Mutating a nanobody against a DUF3572 domain-containing protein

The target is a DUF3572 domain-containing protein from Pseudomonadota: MRDRDSNEDAEALALRALVWTLVEPDRAMRLLSVTGLEPHDLRARASDPTVLSAALGFLENHEPDLIACAESLGVKPEALVRAHAKLDQGEFEA

The starting binder is a nanobody, numbered sequentially along its chain: QVQLQESGGGLVQAGGSLRLSCAVSGITISSFVMYWYRQAPGKQRELVAIILTGGSTVYADSAKGRFTISRDNTKNTVYLQMDNLKPEDTAVYYCNARDVIVKYWGQGTQVTVSS

Here is the predicted structure of the unmutated complex.
């Protein structure tokens, strides 16, 4: 009953990755520092594509965390990269 | 002024090889995750390869075993070596640089693989 095979899972996967990121206090503080988010943003706006994209971008820029997150979630690191690209895709110049 | 400029595309026979280059100015690529994407006519843009700041690489299934992403930080340039090319590799190939906050795109280079 897992939904990891669905194309609409980019937001769900990103939310799982955000939750994983927040479990470790030092990692959570680094996320906030580099993204500029406030702690209340994480609670109030966790489903916001901007917040989810920021969390995935943070992981992409911290390779050991990206790999560890992917392992914890049972996905390949590529899946996190693709989810990030999908959440950010609407601003490609047309 | 940040600029990503792809080159190395063109027309190639199936089974052949191309090496794409992405020359970057205005940023230092060592601090960025670097990507290659491609988009074929009528299809959605798809990830091809990523090279992380630590040098680890990730490939889409369609690229594994045939394509190699690399970077040369002293030349501020990212490469995509494409071997054993197939007609389905025909697409515009884009270079992309990202850190946590910003993303930069190149304008793309056309790769056309004929049978």
């Amino acid at each position: 009953m897992r939904d990891r095979d669905s194309n609409e899972d980019a937001e769900a996967l990103a939310l799982r990755a955000l939750v994983w990121t927040l479990v470790e206090p030092d990692r959570a503080m680094r996320l906030l520092s580099v993204t500029g988010l406030e702690p209340h943003d994480l609670r109030a706006r966790a489903s916001d594509p901007t917040v989810l994209s920021a969390a995935l971008g943070f992981l992409e820029n911290h390779e050991p965390d990206l790999i560890a997150c992917a392992e914890s979630l049972g996905v390949k690191p590529e899946a996190l990269v693709r989810a990030h690209a999908k959440l950010d895709q609407g601003e490609f110049e047309a | 002024q940040v600029q990503l400029q792809e080159s190395g595309g063109g027309l190639v026979q199936a089974g052949g090889s191309l090496r794409l280059s992405c020359a970057v100015s205005g940023i230092t690529i060592s601090s960025f995750v670097m990507y290659w994407y491609r988009q074929a006519p009528g299809k959605q843009r798809e990830l091809v390869a990523i090279i992380l700041t630590g040098g680890s690489t990730v490939y889409a299934d369609s690229a594994k075993g045939r394509f190699t992403i690399s970077r040369d930080n002293t030349k501020n340039t990212v490469y995509l070596q494409m071997d054993n090319l197939k007609p389905e590799d025909t697409a515009v190939y884009y270079c992309n640089a990202r850190d946590v906050i910003v993303k930069y795109w190149g304008q793309g280079t056309q790769v056309t693989v004929s049978s």

Its CDR1 and CDR2 loops meet the target's Glu60, Asn61 and Glu63, CDR3 forms salt bridges with the target's Asp88, and the framework lies against the target's Val81, Ala85 and Phe92. All structures and binding effects here are model predictions, not experimental findings. Each mutant is made from, and compared with, the best design so far, called the reference.

1. Problem: In CDR2, Leu52 packs against the target's Glu63, and Tyr59 grazes its Glu78. Is L52N with Y59G predicted to be the better binder? Solution: No, far worse. No reliable pose emerges, so neither mutation can be singled out.

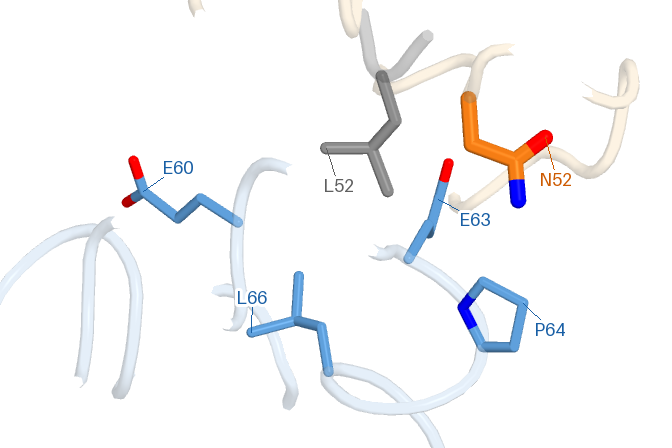
L52N near the target's Glu60 and Glu63, with the old side chain gray, the new one orange and target residues blue. Only one of the repeated predictions is pictured each time, with dashes for its possible hydrogen bonds; only those that persist from model to model count as bonds in the text.

2. Problem: Tyr35 in CDR1 hydrogen-bonds to the target's Glu60. Is Y35T bad news for predicted binding? Solution: Yes, it is bad news. The pose becomes uncertain, and threonine is probably too short to reach the target.

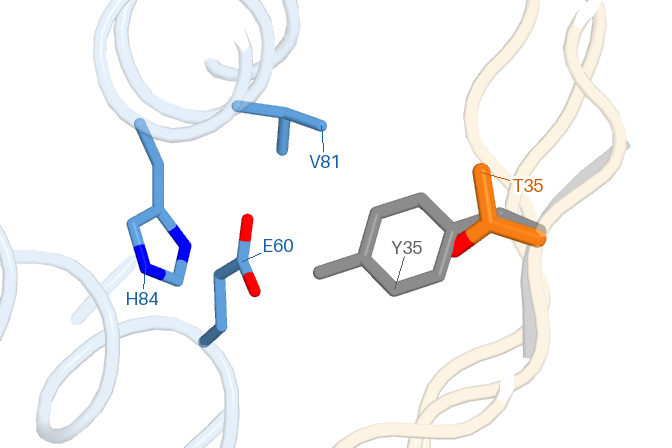
Y35T near the target's Glu60, Val81 and His84.

3. Problem: Tyr59 grazes the target's Glu78, and Arg98 in CDR3 pairs with its Asp88. Does Y59A with R98S compromise modelled binding? Solution: Yes, severely. There is no dependable pose to inspect, and the lost ring, the lost charge or both could be responsible.

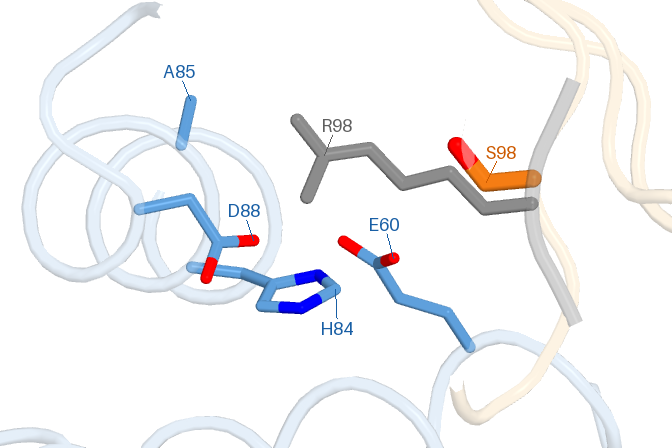
R98S near the target's His84 and Asp88.

4. Problem: Tyr35 bonds to the target's Glu60, and Arg98 to its Asp88. How does predicted binding shift, if at all, with Y35R and R98K? Solution: It shifts sharply upward, and this mutant becomes the reference. In an altered pose, Arg35 forms salt bridges with the target's Glu60 and Asp88 and hydrogen-bonds to its His84, while Lys98 rests against the latter two. An added positive charge between two acids plausibly helps, though the mutations come together.

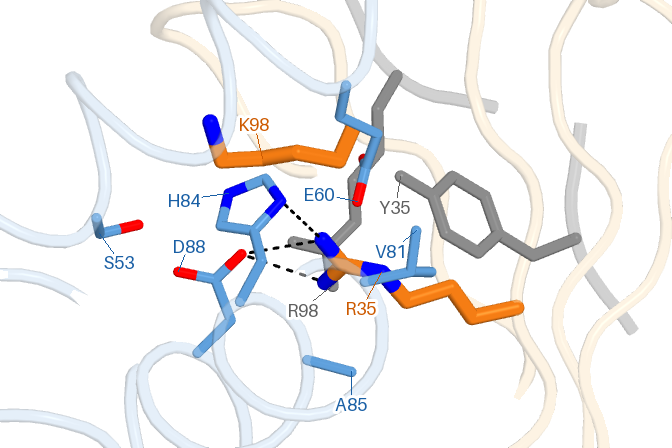
Y35R and R98K near the target's Glu60, His84 and Asp88.

5. Problem: Gly54 in CDR2 now only brushes the target's Glu63. Should we expect G54S to boost binding? Solution: Yes, a boost is predicted, and G54S joins the reference. The new hydroxyl bonds to Glu63, while Lys98 gains bonds to the target's Ser53, His84 and Asp88. Either effect may contribute.

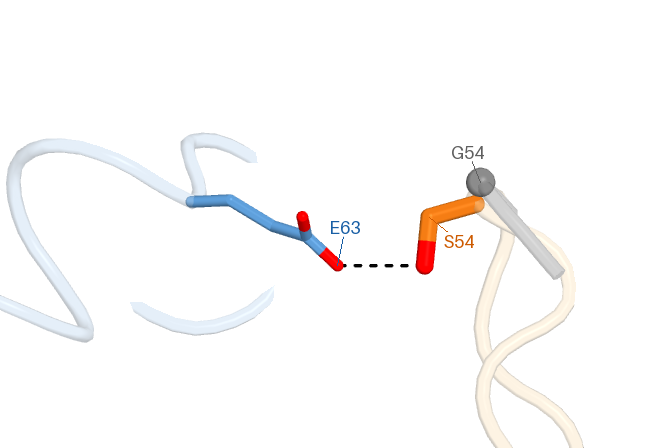
G54S near the target's Glu63.

6. Problem: Ser31 in CDR1 and Ser56 in CDR2 lightly touch the target's Asn61 and Glu63, respectively. Is modelled binding enhanced by S31G with S56T? Solution: No, it is essentially unaltered, so the reference stays. Gly31 remains marginal, and Thr56 gains a hydrogen bond to Glu63 without evident benefit.

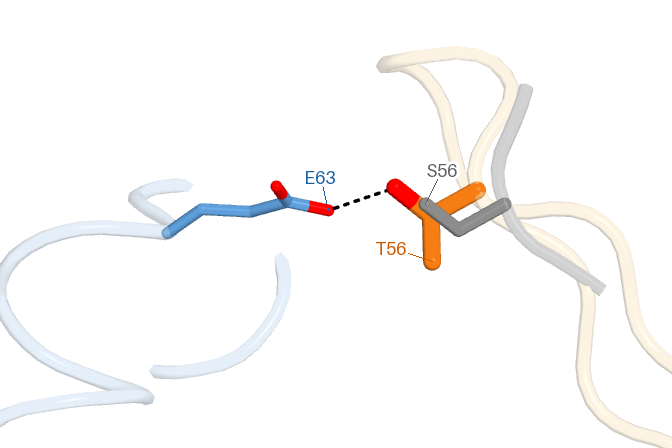
S56T near the target's Glu63.

7. Problem: Ile50 in CDR2 packs against the target's Val81, and Lys98 bonds to its Ser53, His84 and Asp88. Is I50L with K98H predicted to bind better? Solution: No, worse. Leu50 still meets Val81, but His98 keeps only the His84 contact. The lost salt bridge is a plausible cause, though neither mutation is isolated.

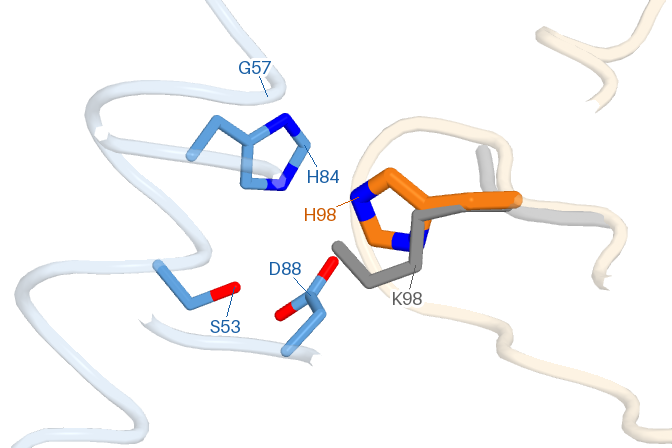
K98H near the target's Ser53, His84 and Asp88.

8. Problem: Arg35 engages the target's His84, Ala85 and Asp88. Is the reversal R35Y bad news for computed binding? Solution: Yes, very bad news. Tyr35 bonds only to the target's Glu60, and Lys98 loses two hydrogen bonds. Arginine thus seems to anchor this patch and steady the nearby lysine.

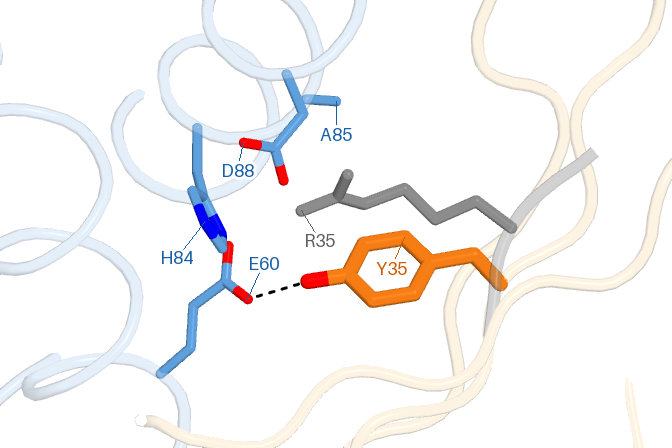
R35Y near the target's Glu60, His84 and Asp88.

9. Problem: The backbone of Tyr59 now hydrogen-bonds to the target's Arg82. Does Y59R compromise predicted binding? Solution: Yes, it does. That bond survives, though Lys98 loses its link to the target's Ser53. The contacts offer no clear cause; perhaps the ring supports CDR2, or positive charge is unwelcome near Arg82.

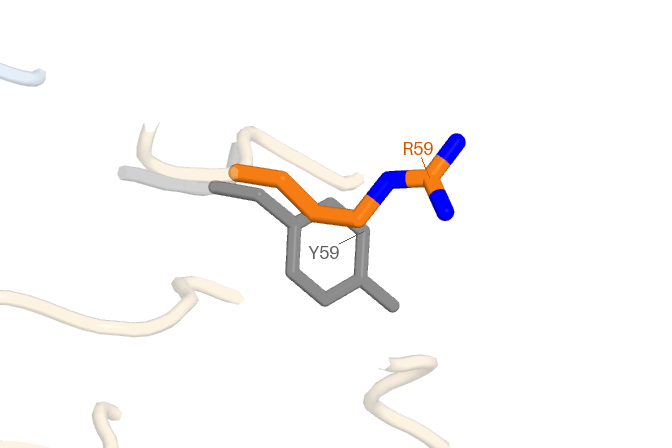
Y59R, with no target residue close enough to be drawn.

10. Problem: Tyr59 again holds the target's Arg82 through its backbone. How does modelled binding shift with Y59F? Solution: It barely shifts, and the reference is kept. Phe59 preserves both the bond and the ring, suggesting that the hydroxyl is dispensable.

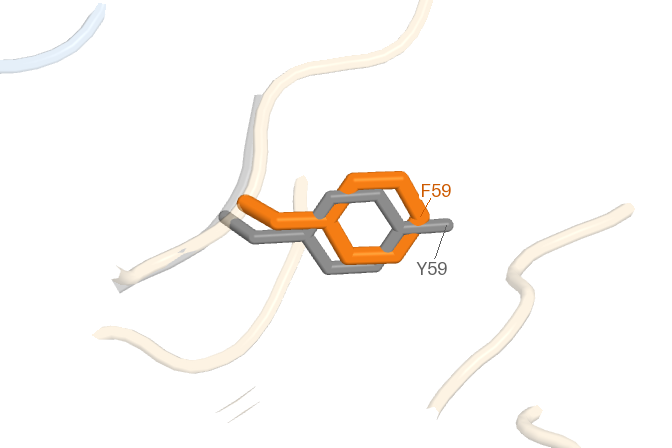
Y59F, with no target residue close enough to be drawn.

11. Problem: Lys103 in CDR3 pairs with the target's Glu91 and bonds to the backbone of its Asp88. Should we expect K103S to boost binding? Solution: No, expect little change, and Lys103 stays. Ser103 hydrogen-bonds to Glu91, which apparently suffices at this target loop.

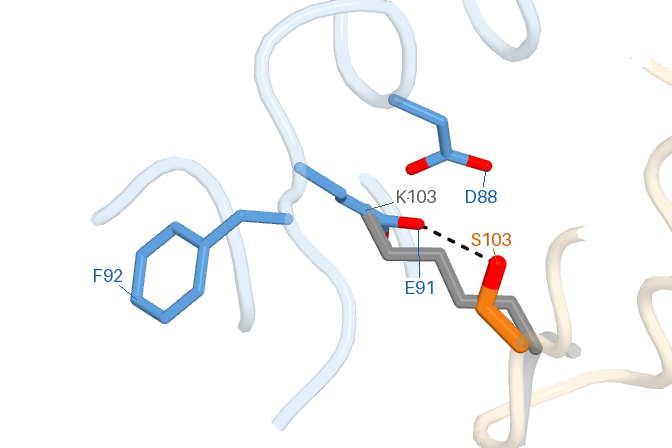
K103S near the target's Asp88 and Glu91.

12. Problem: Leu52 now packs against the target's Glu60 and Val81. Is predicted binding enhanced by L52N alone? Solution: No, it is diminished. Asn52 only skims the target's Glu60 and Glu63, and the polar amide seems a poor substitute for hydrophobic packing on Val81.

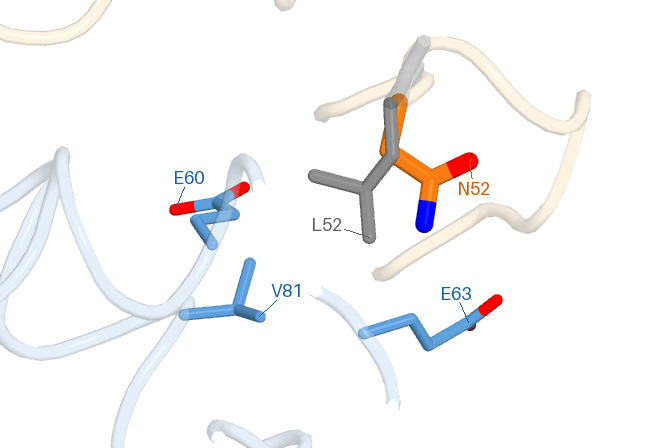
L52N near the target's Glu60, Glu63 and Val81.

13. Problem: Val33 in CDR1 lies against the target's Glu60, and Thr53 in CDR2 brushes its Asn61. Is V33S with T53K predicted to be the better binder? Solution: Yes, and both enter the reference. Ser33 hydrogen-bonds to Glu60 and Lys53 to Asn61, while Ile101 gains packing on the target's Ala54. Donors probably suit this polar patch, but the credit cannot be divided.

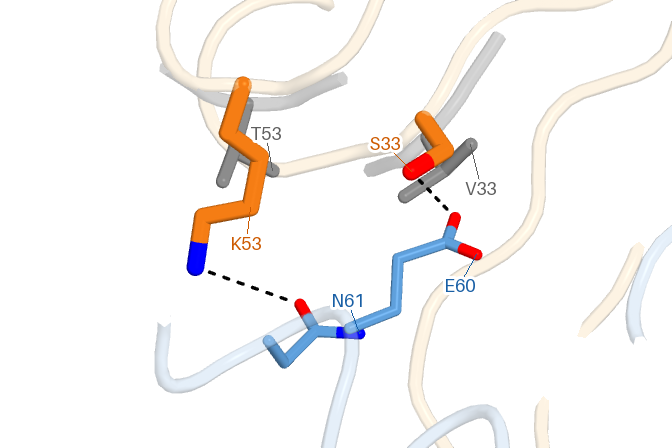
V33S and T53K near the target's Glu60 and Asn61.

14. Problem: Phe32 in CDR1 has no lasting target contact, and Ile101 in CDR3 packs against the target's Thr35 and Ala54. Is F32L with I101V bad news for modelled binding? Solution: No, neither good nor bad, so the reference stands. Leu32 also lacks contacts, and Val101 keeps both partners, which probably explains the tie.

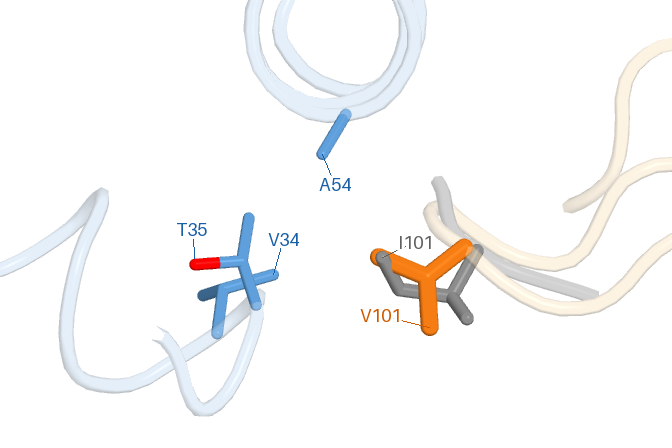
I101V near the target's Val34, Thr35 and Ala54.

15. Problem: Ser31 grazes the target's Asn61, and Ile101 meets its Thr35 and Ala54. Does S31D with I101V compromise predicted binding? Solution: No, it is intact, though the mutant is not adopted. Asp31 makes no stable contact and Val101 keeps only Thr35, so the lost contacts appear minor.

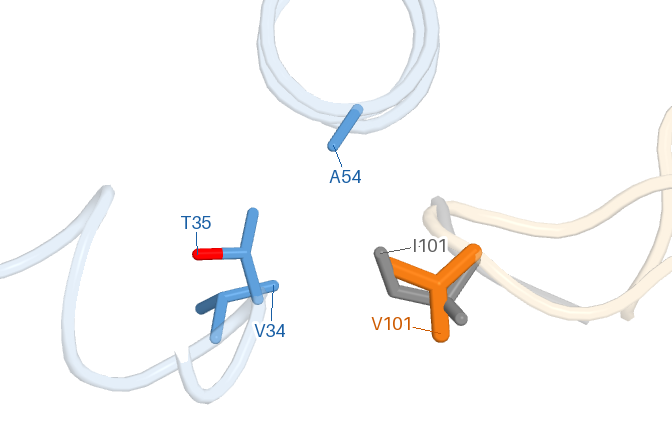
I101V beside the target's Thr35 and Ala54.

16. Problem: Lys98 hydrogen-bonds to the target's His84 and pairs with its Asp88. How does computed binding shift with K98N? Solution: It shifts downward. Asn98 hardly reaches either residue, and Lys103 gives up the target's Glu91 while bonding to His84. Position 98 seems to need length and positive charge.

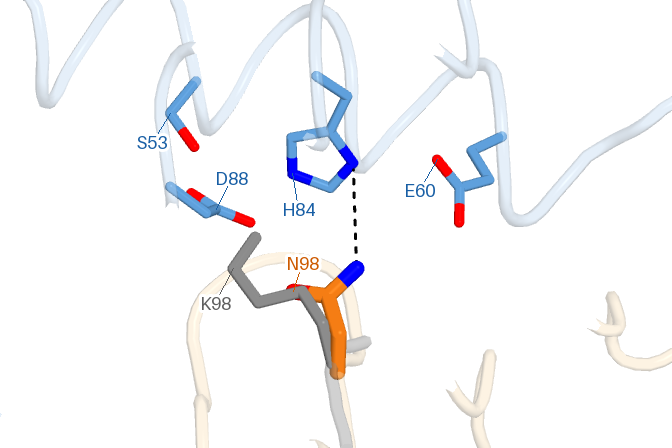
K98N near the target's Glu60, His84 and Asp88.

17. Problem: Arg35 and Lys98 both bond to the target's His84 and Asp88. Should we expect the double reversal R35Y with K98R to boost binding? Solution: No, expect a decline. Tyr35 hydrogen-bonds to the target's Glu60 and His84, and Arg98 pairs with Asp88, but Lys103 loses the target's Glu91. Arginine at 98 apparently cannot make up for the charge missing at 35.

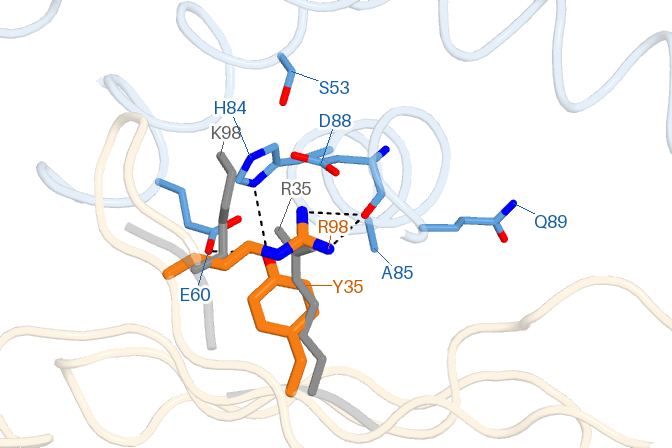
R35Y and K98R near the target's Glu60, His84 and Asp88.

18. Problem: Arg35 lies over the target's Ala85 and bonds to its His84 and Asp88. Is predicted binding enhanced by R35A? Solution: No, it is greatly diminished. Ala35 holds no lasting contact, and Lys98 loses its bond to His84. As with tyrosine, removing arginine seems to loosen the whole cluster.

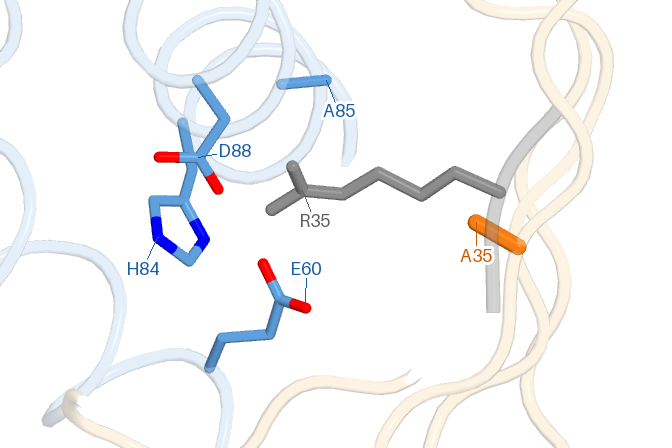
R35A near the target's His84, Ala85 and Asp88.

19. Problem: Ile29 in CDR1 makes no regular target contact, and Ile101 rests on the target's Thr35 and Ala54. Is I29V with I101V predicted to bind better? Solution: No, comparably, so the reference remains. Val29 stays out of contact and Val101 retains Thr35, suggesting that neither lost methyl group matters much.

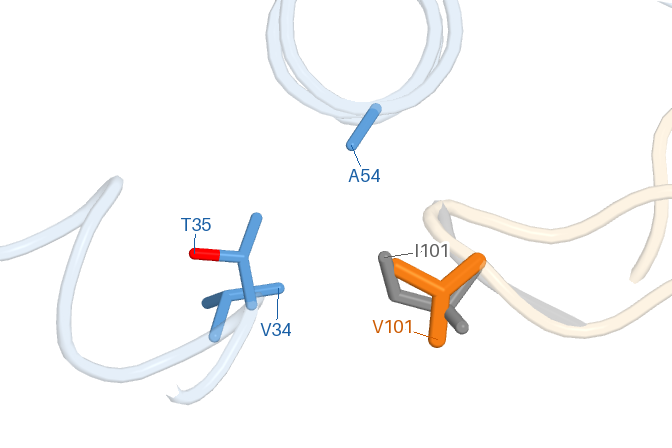
I101V with the target's Val34, Thr35 and Ala54.

The best design is mutant 13, which carries V33S, Y35R, T53K, G54S and R98K. Its interface is confidently modelled, and it is predicted to bind far better than the start.

Its sequence is: QVQLQESGGGLVQAGGSLRLSCAVSGITISSFSMRWYRQAPGKQRELVAIILKSGSTVYADSAKGRFTISRDNTKNTVYLQMDNLKPEDTAVYYCNAKDVIVKYWGQGTQVTVSS

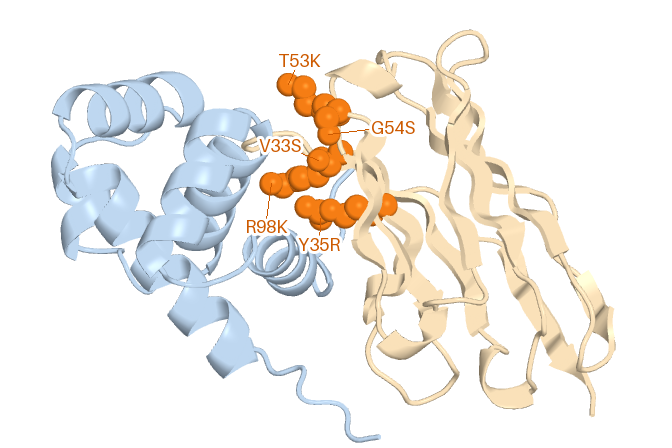
The final complex, with the target pale blue, the binder pale orange and side chains that differ from the start as orange spheres.

The predictions favor, above all, arginine at binder position 35 and lysine at 98, both engaging the target's His84 and Asp88. They also favor hydrogen-bond donors facing the target's Glu60 and Asn61, supplied together by Ser33 and Lys53. Serine is preferred to glycine at 54, although its bond to the target's Glu63 is not among the final contacts.

Around these polar links, the favored design keeps hydrophobic Leu52 on the target's Val81 and an aromatic ring at 59. Binder Tyr37 and Leu47 cover the target's Ala85, Val100 its Val34 and Phe58, and Trp105 its Phe92, though these positions are untested. Binder positions 29, 31, 32, 56, 101 and 103 tolerate the substitutions tried. The predictions advise against short or uncharged side chains at 35 and 98, asparagine at 52 and arginine at 59.